The target is a DUF3168 domain-containing protein from an unclassified Symbiopectobacterium.

Target sequence: MTETDIHPLIAGIANGNVYPYIIPLNSEGEPAISPPWVVFSFVSQLSADVLCGPAETTSSVQFDIYAKTIAQARDIRSAVIAAVSPLAPAHQMLTQEFDTETALYRATAELQFID

Starting nanobody, numbered sequentially along its chain: QVQLQESGGGLVQAGGSLRLSCAASGNISGILYMGWYRQAPGKERELVASIDSAGPTAYADSVKGRFTISRDNAKNTVYLQMNSLKPEDTAVYYCAAVKLEGSGPVILTGKYALYWGQGTQVTVSS

In silico complex, binder last:
Amino acid sequence: MTETDIHPLIAGIANGNVYPYIIPLNSEGEPAISPPWVVFSFVSQLSADVLCGPAETTSSVQFDIYAKTIAQARDIRSAVIAAVSPLAPAHQMLTQEFDTETALYRATAELQFID
Amino acid sequence: QVQLQESGGGLVQAGGSLRLSCAASGNISGILYMGWYRQAPGKERELVASIDSAGPTAYADSVKGRFTISRDNAKNTVYLQMNSLKPEDTAVYYCAAVKLEGSGPVILTGKYALYWGQGTQVTVSS
Repeated sequence: MTETDIHPLIAGIANGNVYPYIIPLNSEGEPAISPPWVVFSFVSQLSADVLCGPAETTSSVQFDIYAKTIAQARDIRSAVIAAVSPLAPAHQMLTQEFDTETALYRATAELQFID
Repeated sequence: QVQLQESGGGLVQAGGSLRLSCAASGNISGILYMGWYRQAPGKERELVASIDSAGPTAYADSVKGRFTISRDNAKNTVYLQMNSLKPEDTAVYYCAAVKLEGSGPVILTGKYALYWGQGTQVTVSS
């Protein structure tokens, strides 16, 4: 599983502001887009050989939603989780915090995908 | 250790078109996105368009519908097709690449570097 398996499912969320790993930056290295946005990242990937088929890969993917309010961040996170449900993710872990560097709320979902 | 080579700039009449190219070479593994920035005299360098390694694109509002960014993975080259050019598009255009630097899982390191080309002049006459 790669970024191209995830992005098409969530591409319309947050007004299309969905990027792997890092958002577009201006020349000063600051965000070039306005919130809300979604960043997703493969935190880990574990491959195991199976006896009579292709290797099974477990991918842990973290979704970070940045928004001006915690309510908006949570709503967008819920939309992301719903949008990736066709991939049958497991082991959902949810956190939220205020990111002082961006002055935005961050809602996070970490999900596991097996393919 | 990424080298970016730009080409395709020049002088064009308003309403015309140009295609910019940027070839990436060197240690190109780990490039997260490539893009085009521009700087007009006396102004700040601004993002024009970006294309992520996973396919997502972004455009400045001032160029939406007129400019198209694309990528040829076999050549490690990004292109900027600029149509319906206006005198306001006159600037030095810079290719840039954002690359993740470091070892380990990408999220845990959080380190990246921004690489720049030398720039190519685009001049749009009225």

Every structure here is a prediction, and every verdict on binding is computed from those structures rather than measured.

The first trial is P56→Y, in the binder's CDR2, where proline rests against target H7 and Y19. What does an aromatic ring do here?

Prediction: The mutation is expected to reduce affinity. The nanobody no longer takes up a reliable pose, so no new contacts can be assigned. Tyrosine may be too bulky for this spot. The starting design remains the running best.

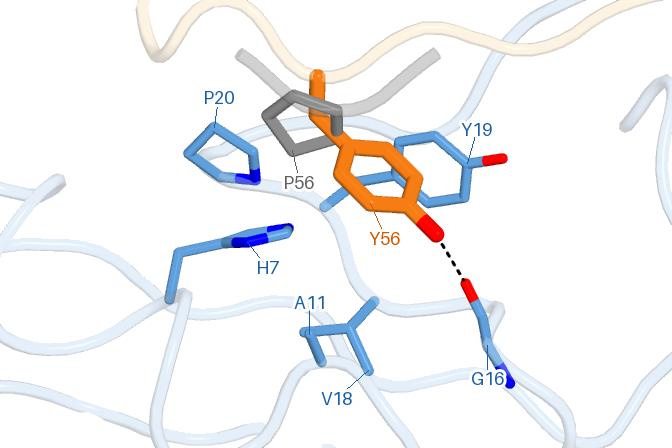
P56→Y near target H7, Y19 and P20, with the old side chain gray, the new one orange and target residues blue. Here and below, any dashes link polar atoms that lie close in one sampled model; the text goes by what most predictions agree on, which may be fewer bonds.

What if the same proline, beside target H7 and Y19, gives way to a charged residue in P56→E?

Prediction: The modelled interface deteriorates sharply. Again the placement is uncertain. A carboxylate is costly to strip of water, and probably suits this ring-lined surface poorly. Proline stays.

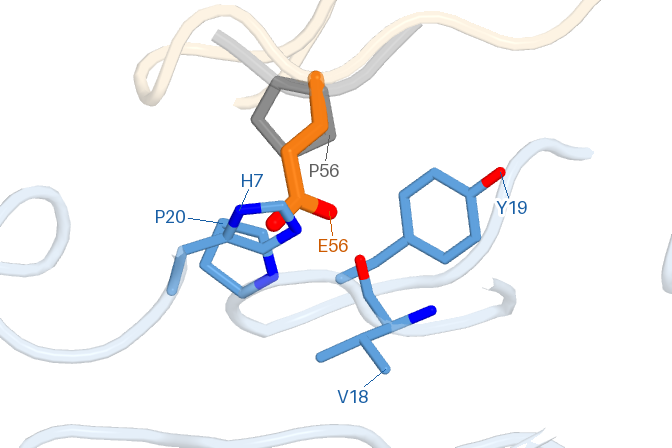
P56→E, laid onto the earlier design's pose, near target H7, Y19 and P20.

Binder L114, in CDR3, has no consistent contact with the target. Does L114→F change anything?

Prediction: A large gain. F114 lies against target L25, while binder Y37 gives up its packing on that residue. The broader ring likely covers this nonpolar loop side chain as leucine could not. The mutation enters the running best.

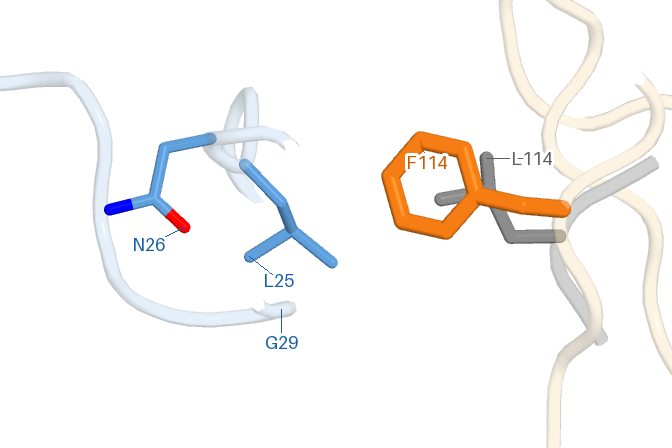
L114→F beside target L25, N26 and G29.

Back in CDR2, binder D52 touches only target P20. How does D52→F fare?

Prediction: It is predicted to stabilize the complex. F52 spreads across target Y19, P20, I22, I23 and P24, and binder P56 now meets P20 too. The benefit plausibly comes from exchanging a charge for a neutral group that fits this largely nonpolar patch. F52 joins F114 in the running best.

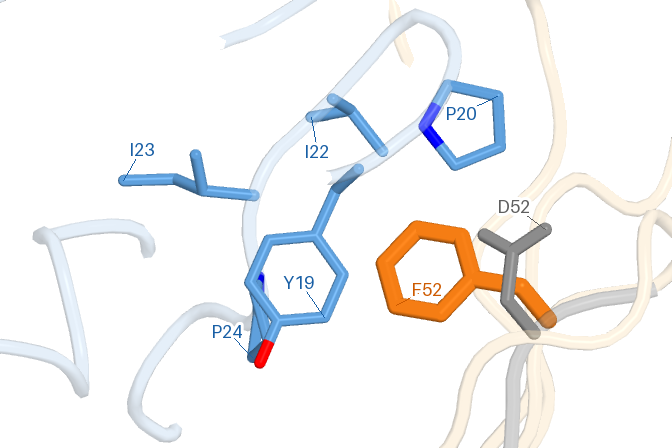
D52→F with target Y19, P20, I22, I23 and P24.

Next door, binder S53 makes no lasting target contact. What follows from S53→Y?

Prediction: Expected affinity is essentially unchanged. Tyrosine finds no steady partner either, and binder L47 loses touch with target A32. The position probably lies outside the interface, and serine is retained.

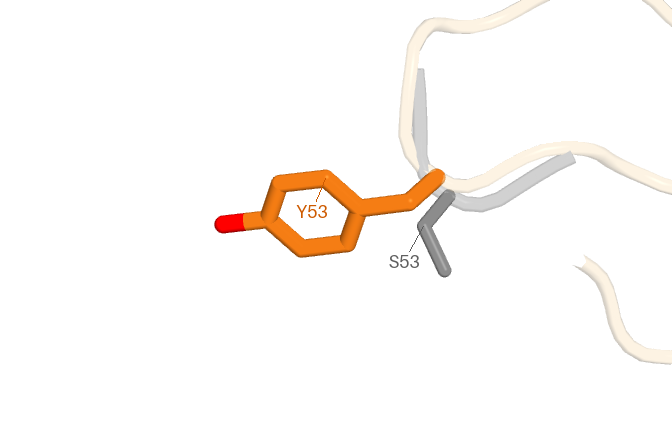
S53→Y, with no target residue close enough to be drawn.

Binder A58, also in CDR2, sits against target Y19. What is the effect of adding a little bulk with A58→V?

Prediction: This is predicted to impair binding. V58 keeps Y19 and adds target P24, while the contact between binder L47 and target A32 disappears. The contacts do not explain the loss, though branching so near the backbone may be awkward here. Alanine stays.

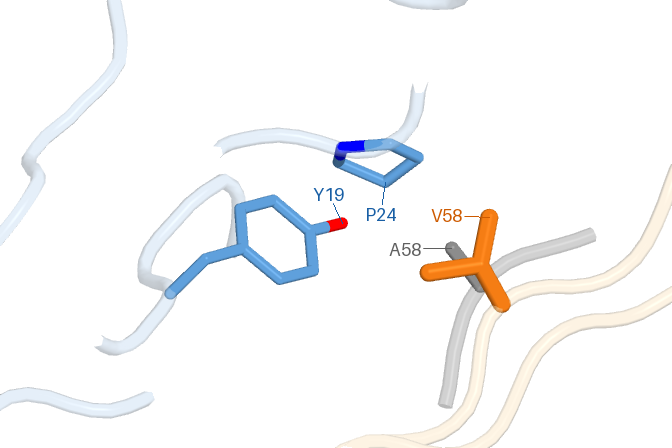
A58→V beside target Y19 and P24.

And A58→L, which puts a longer side chain in place of that alanine against target Y19?

Prediction: The modelled interface holds about level. L58 leaves Y19 for target P24 and I33, and binder L47 again parts from target A32. Leucine seems to trade one contact for others, so size alone cannot explain the valine result. The running best keeps A58.

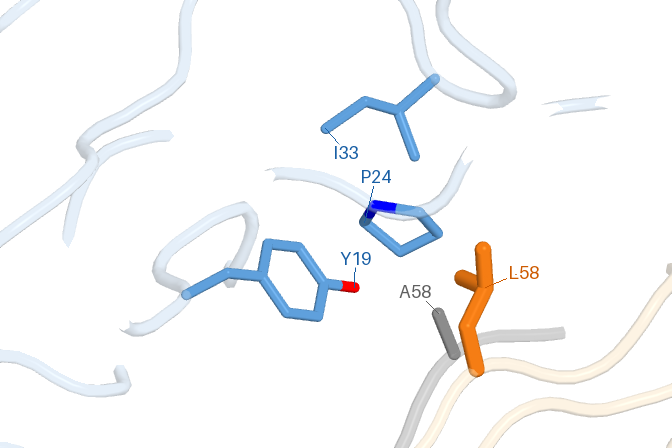
A58→L among target Y19, P24 and I33.

Binder A54, in CDR2, touches target P20 and the helix residue E3. What does A54→L bring?

Prediction: Neither a gain nor a loss of note. Leucine meets the same partners, while binder P56 loses target P20 and binder A58 loses target Y19. Any benefit from its bulk may be cancelled by unsettling its neighbours, and it is not adopted.

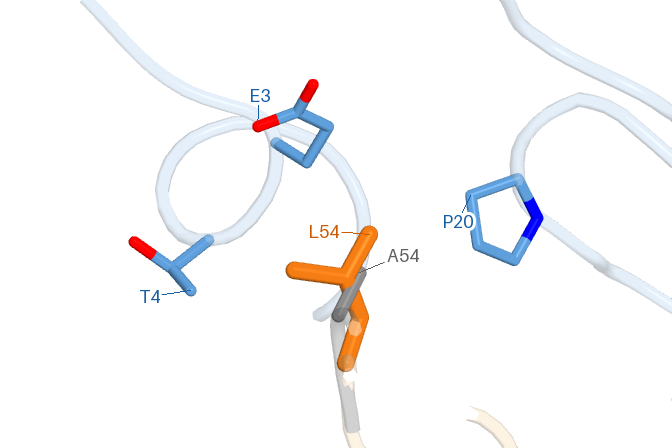
A54→L near target E3, T4 and P20.

Binder S50, in CDR2, only grazes target P24. What happens with S50→R?

Prediction: The mutation is expected to reduce affinity greatly, and no dependable binding pose emerges. A long, charged side chain probably cannot be housed so close to the target's nonpolar loop. Serine remains.

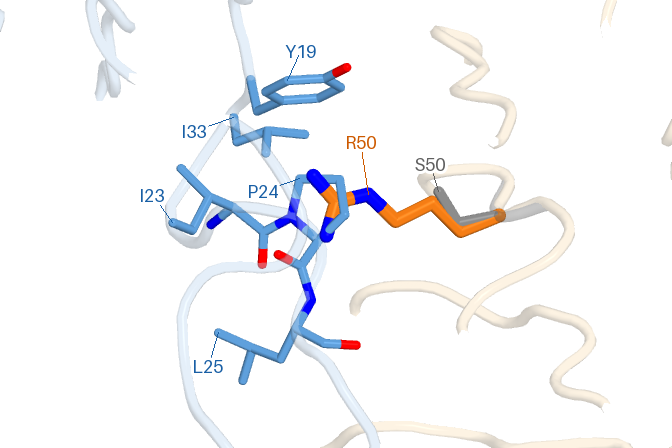
S50→R, laid onto the earlier design's pose, near target Y19, I23, P24, L25 and I33.

Binder F52 covers target Y19, P20, I22, I23 and P24. How does a small, neutral amide compare, in F52→N?

Prediction: Affinity is expected to stay about the same. N52 touches only P20 but hydrogen-bonds to its backbone, and binder A58 picks up target P24. A well-placed polar bond apparently makes up for the lost packing. With no clear gain, F52 stays.

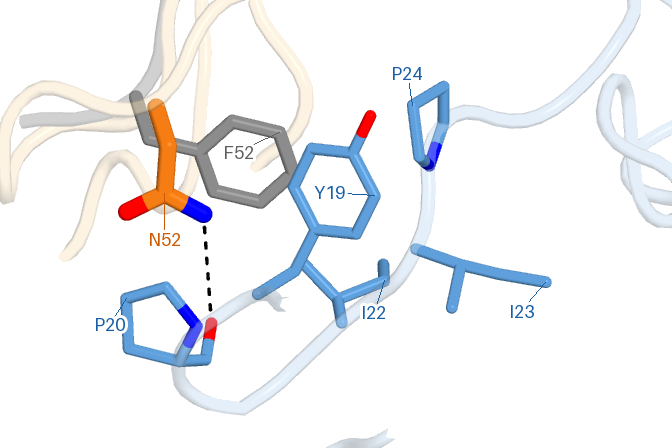
F52→N with target Y19, P20, I22, I23 and P24.

Suppose the ring on that same target patch becomes an aliphatic side chain instead. Where does F52→L lead?

Prediction: To a large loss, with the nanobody's position on the target left in doubt. Being hydrophobic is evidently not enough. Leucine offers neither a flat face nor a hydrogen-bonding side chain, which may be why it fares so poorly. The running best is unchanged.

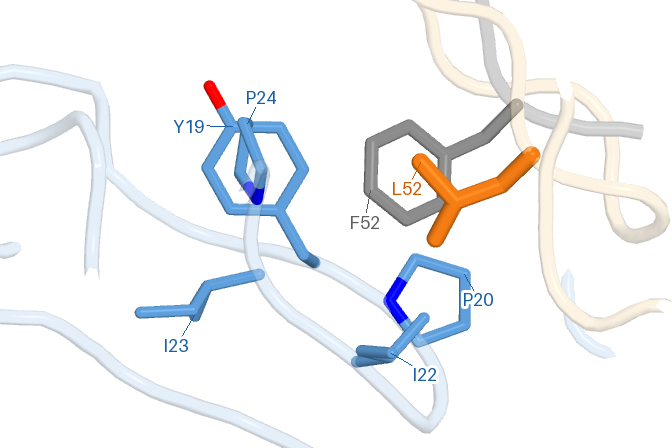
F52→L with target Y19, P20, I22, I23 and P24.

In CDR3, binder Y112 lies against target I22 and L25 and hydrogen-bonds to the backbone of G29. What does removing its hydroxyl, Y112→F, do?

Prediction: The modelled interface is about as good as before. F112 preserves the packing on I22 and L25 without the hydrogen bond, suggesting that the ring matters more than the hydroxyl. Tyrosine is kept.

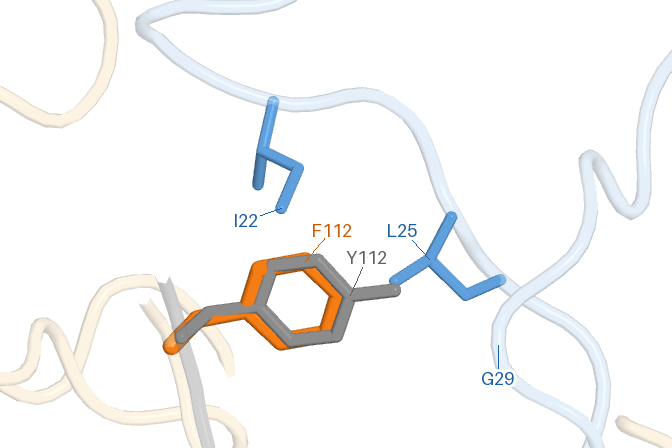
Y112→F beside target I22, L25 and G29.

In the running best, binder P56 touches target H7, Y19 and P20. How about P56→V?

Prediction: Valine is expected to enhance affinity. It has the same partners, and binder A54 loses target P20, so the contacts do not account for the gain. A compact nonpolar side chain may fit where tyrosine and glutamate do not, while freeing the backbone from proline's constraint. V56 is carried forward.

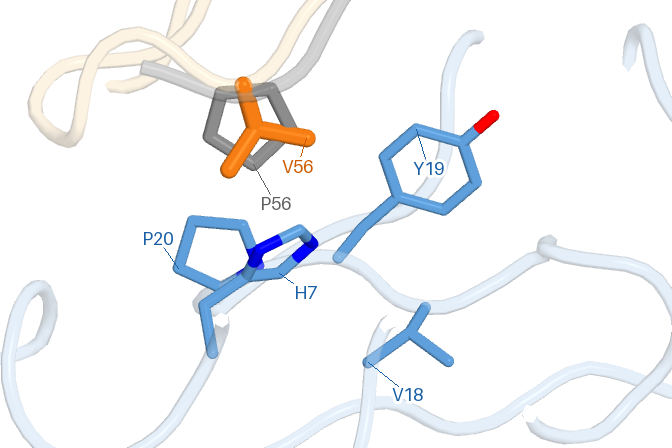
P56→V near target H7, V18, Y19 and P20.

Valine can also be placed at binder position 52, where phenylalanine spans target Y19, P20 and I22 through P24. What comes of F52→V?

Prediction: It is predicted to destabilize the complex severely. V52 reaches only P20, and binder Y112 loses its hydrogen bond to target G29. Binder Y33 gains packing on target L25, and binder A58 on target P24, without making up the difference. Valine likely leaves the patch uncovered, with no polar bond in return. F52 stays.

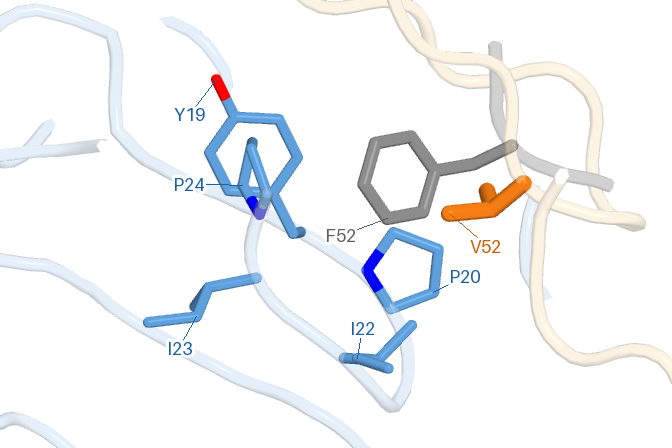
F52→V with target Y19, P20, I22, I23 and P24.

Binder I107, in CDR3, now just brushes target S41 and Y66. Does polarity matter here, as in I107→N?

Prediction: Little change in expected affinity. N107 lightly touches target I22 and Y66, while binder L108 gains contact with target I23 and W37. The loop seems able to rearrange without net benefit, and isoleucine is retained.

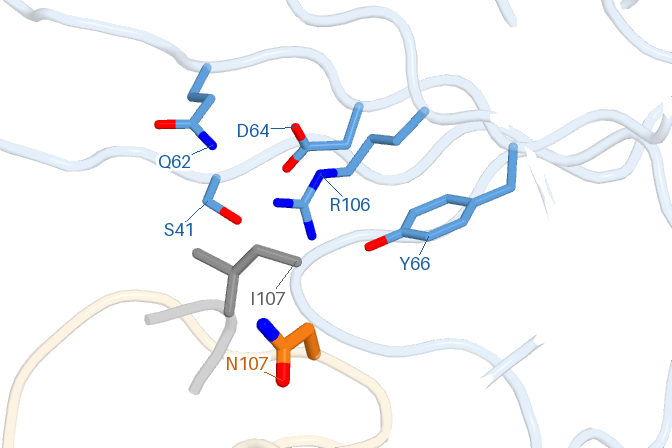
I107→N near target S41, Q62, D64, Y66 and R106.

What about I107→L, which swaps that light contact with target S41 and Y66 for whatever an isomer can reach?

Prediction: The complex is predicted to be about equally stable. L107 skims target Y21, V39 and S41. Since polar and nonpolar replacements fare alike, this position probably contributes little. I107 remains.

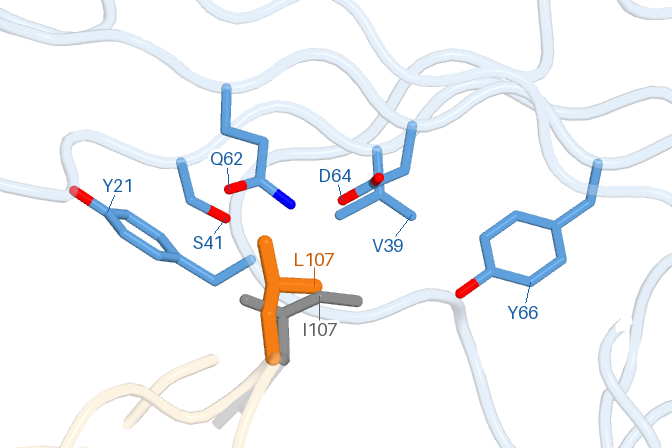
I107→L near target Y21, V39, S41, Q62, D64 and Y66.

With V56 now in place, what does F52→D do, restoring the original aspartate where the ring meets target Y19, P20, I22, I23 and P24?

Prediction: The modelled interface deteriorates. D52 contacts only P20, and target P24 gains binder A58 but loses binder L47. Aspartate resembles asparagine in shape, but it is charged and cannot donate a side-chain hydrogen bond to the P20 backbone, which likely explains the difference. Phenylalanine is kept.

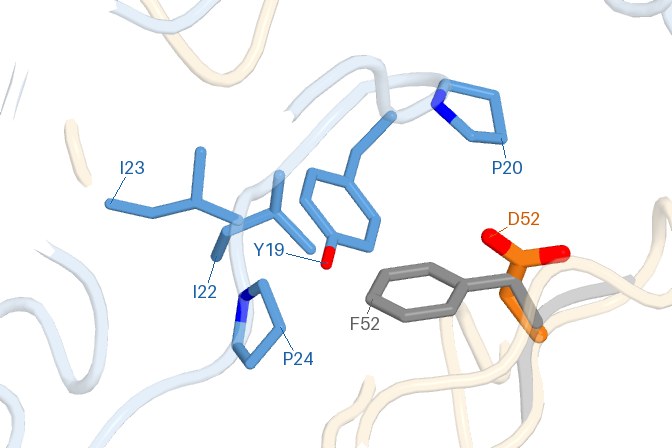
F52→D with target Y19, P20, I22, I23 and P24.

The best design overall carries D52→F + P56→V + L114→F. Its interface is modelled with confidence, and it is predicted to bind far better than the starting nanobody.

Final sequence: QVQLQESGGGLVQAGGSLRLSCAASGNISGILYMGWYRQAPGKERELVASIFSAGVTAYADSVKGRFTISRDNAKNTVYLQMNSLKPEDTAVYYCAAVKLEGSGPVILTGKYAFYWGQGTQVTVSS

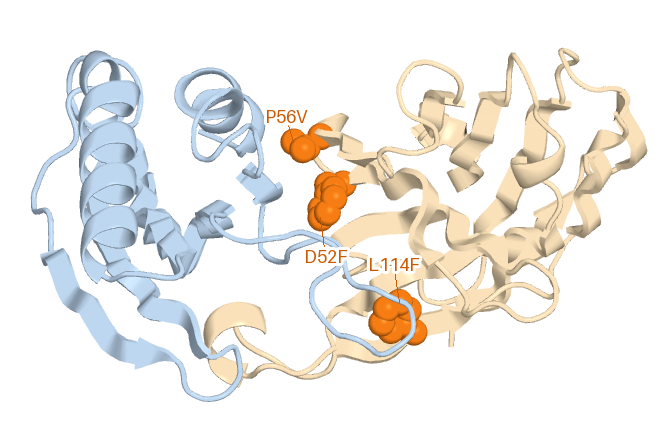
The whole final complex, with the target pale blue, the binder pale orange and the side chains that differ from the start as orange spheres.

What, then, does this target want? The predictions favor a binder that covers the strand and loop running from target Y19 to G29. They favor aromatic rings at binder position 114, against target L25, and at 52, across target Y19, P20 and I22 through P24, although asparagine with a backbone hydrogen bond does about as well at 52. Position 56 is best served by compact, nonpolar valine against target H7, Y19 and P20, and either tyrosine or phenylalanine suits 112. Binder Y33 and Y37 hydrogen-bond to the backbone of target L25, and binder R45 and W116 meet target S27, but these residues were never varied.

The mutations tried at binder positions 53, 54 and 107 offer no predicted advantage. The predictions argue against arginine at 50, against leucine, valine or aspartate at 52, against tyrosine or glutamate at 56, and against valine at 58. Around this mostly nonpolar patch they favor uncharged side chains of the right shape, rather than added hydrophobic bulk alone.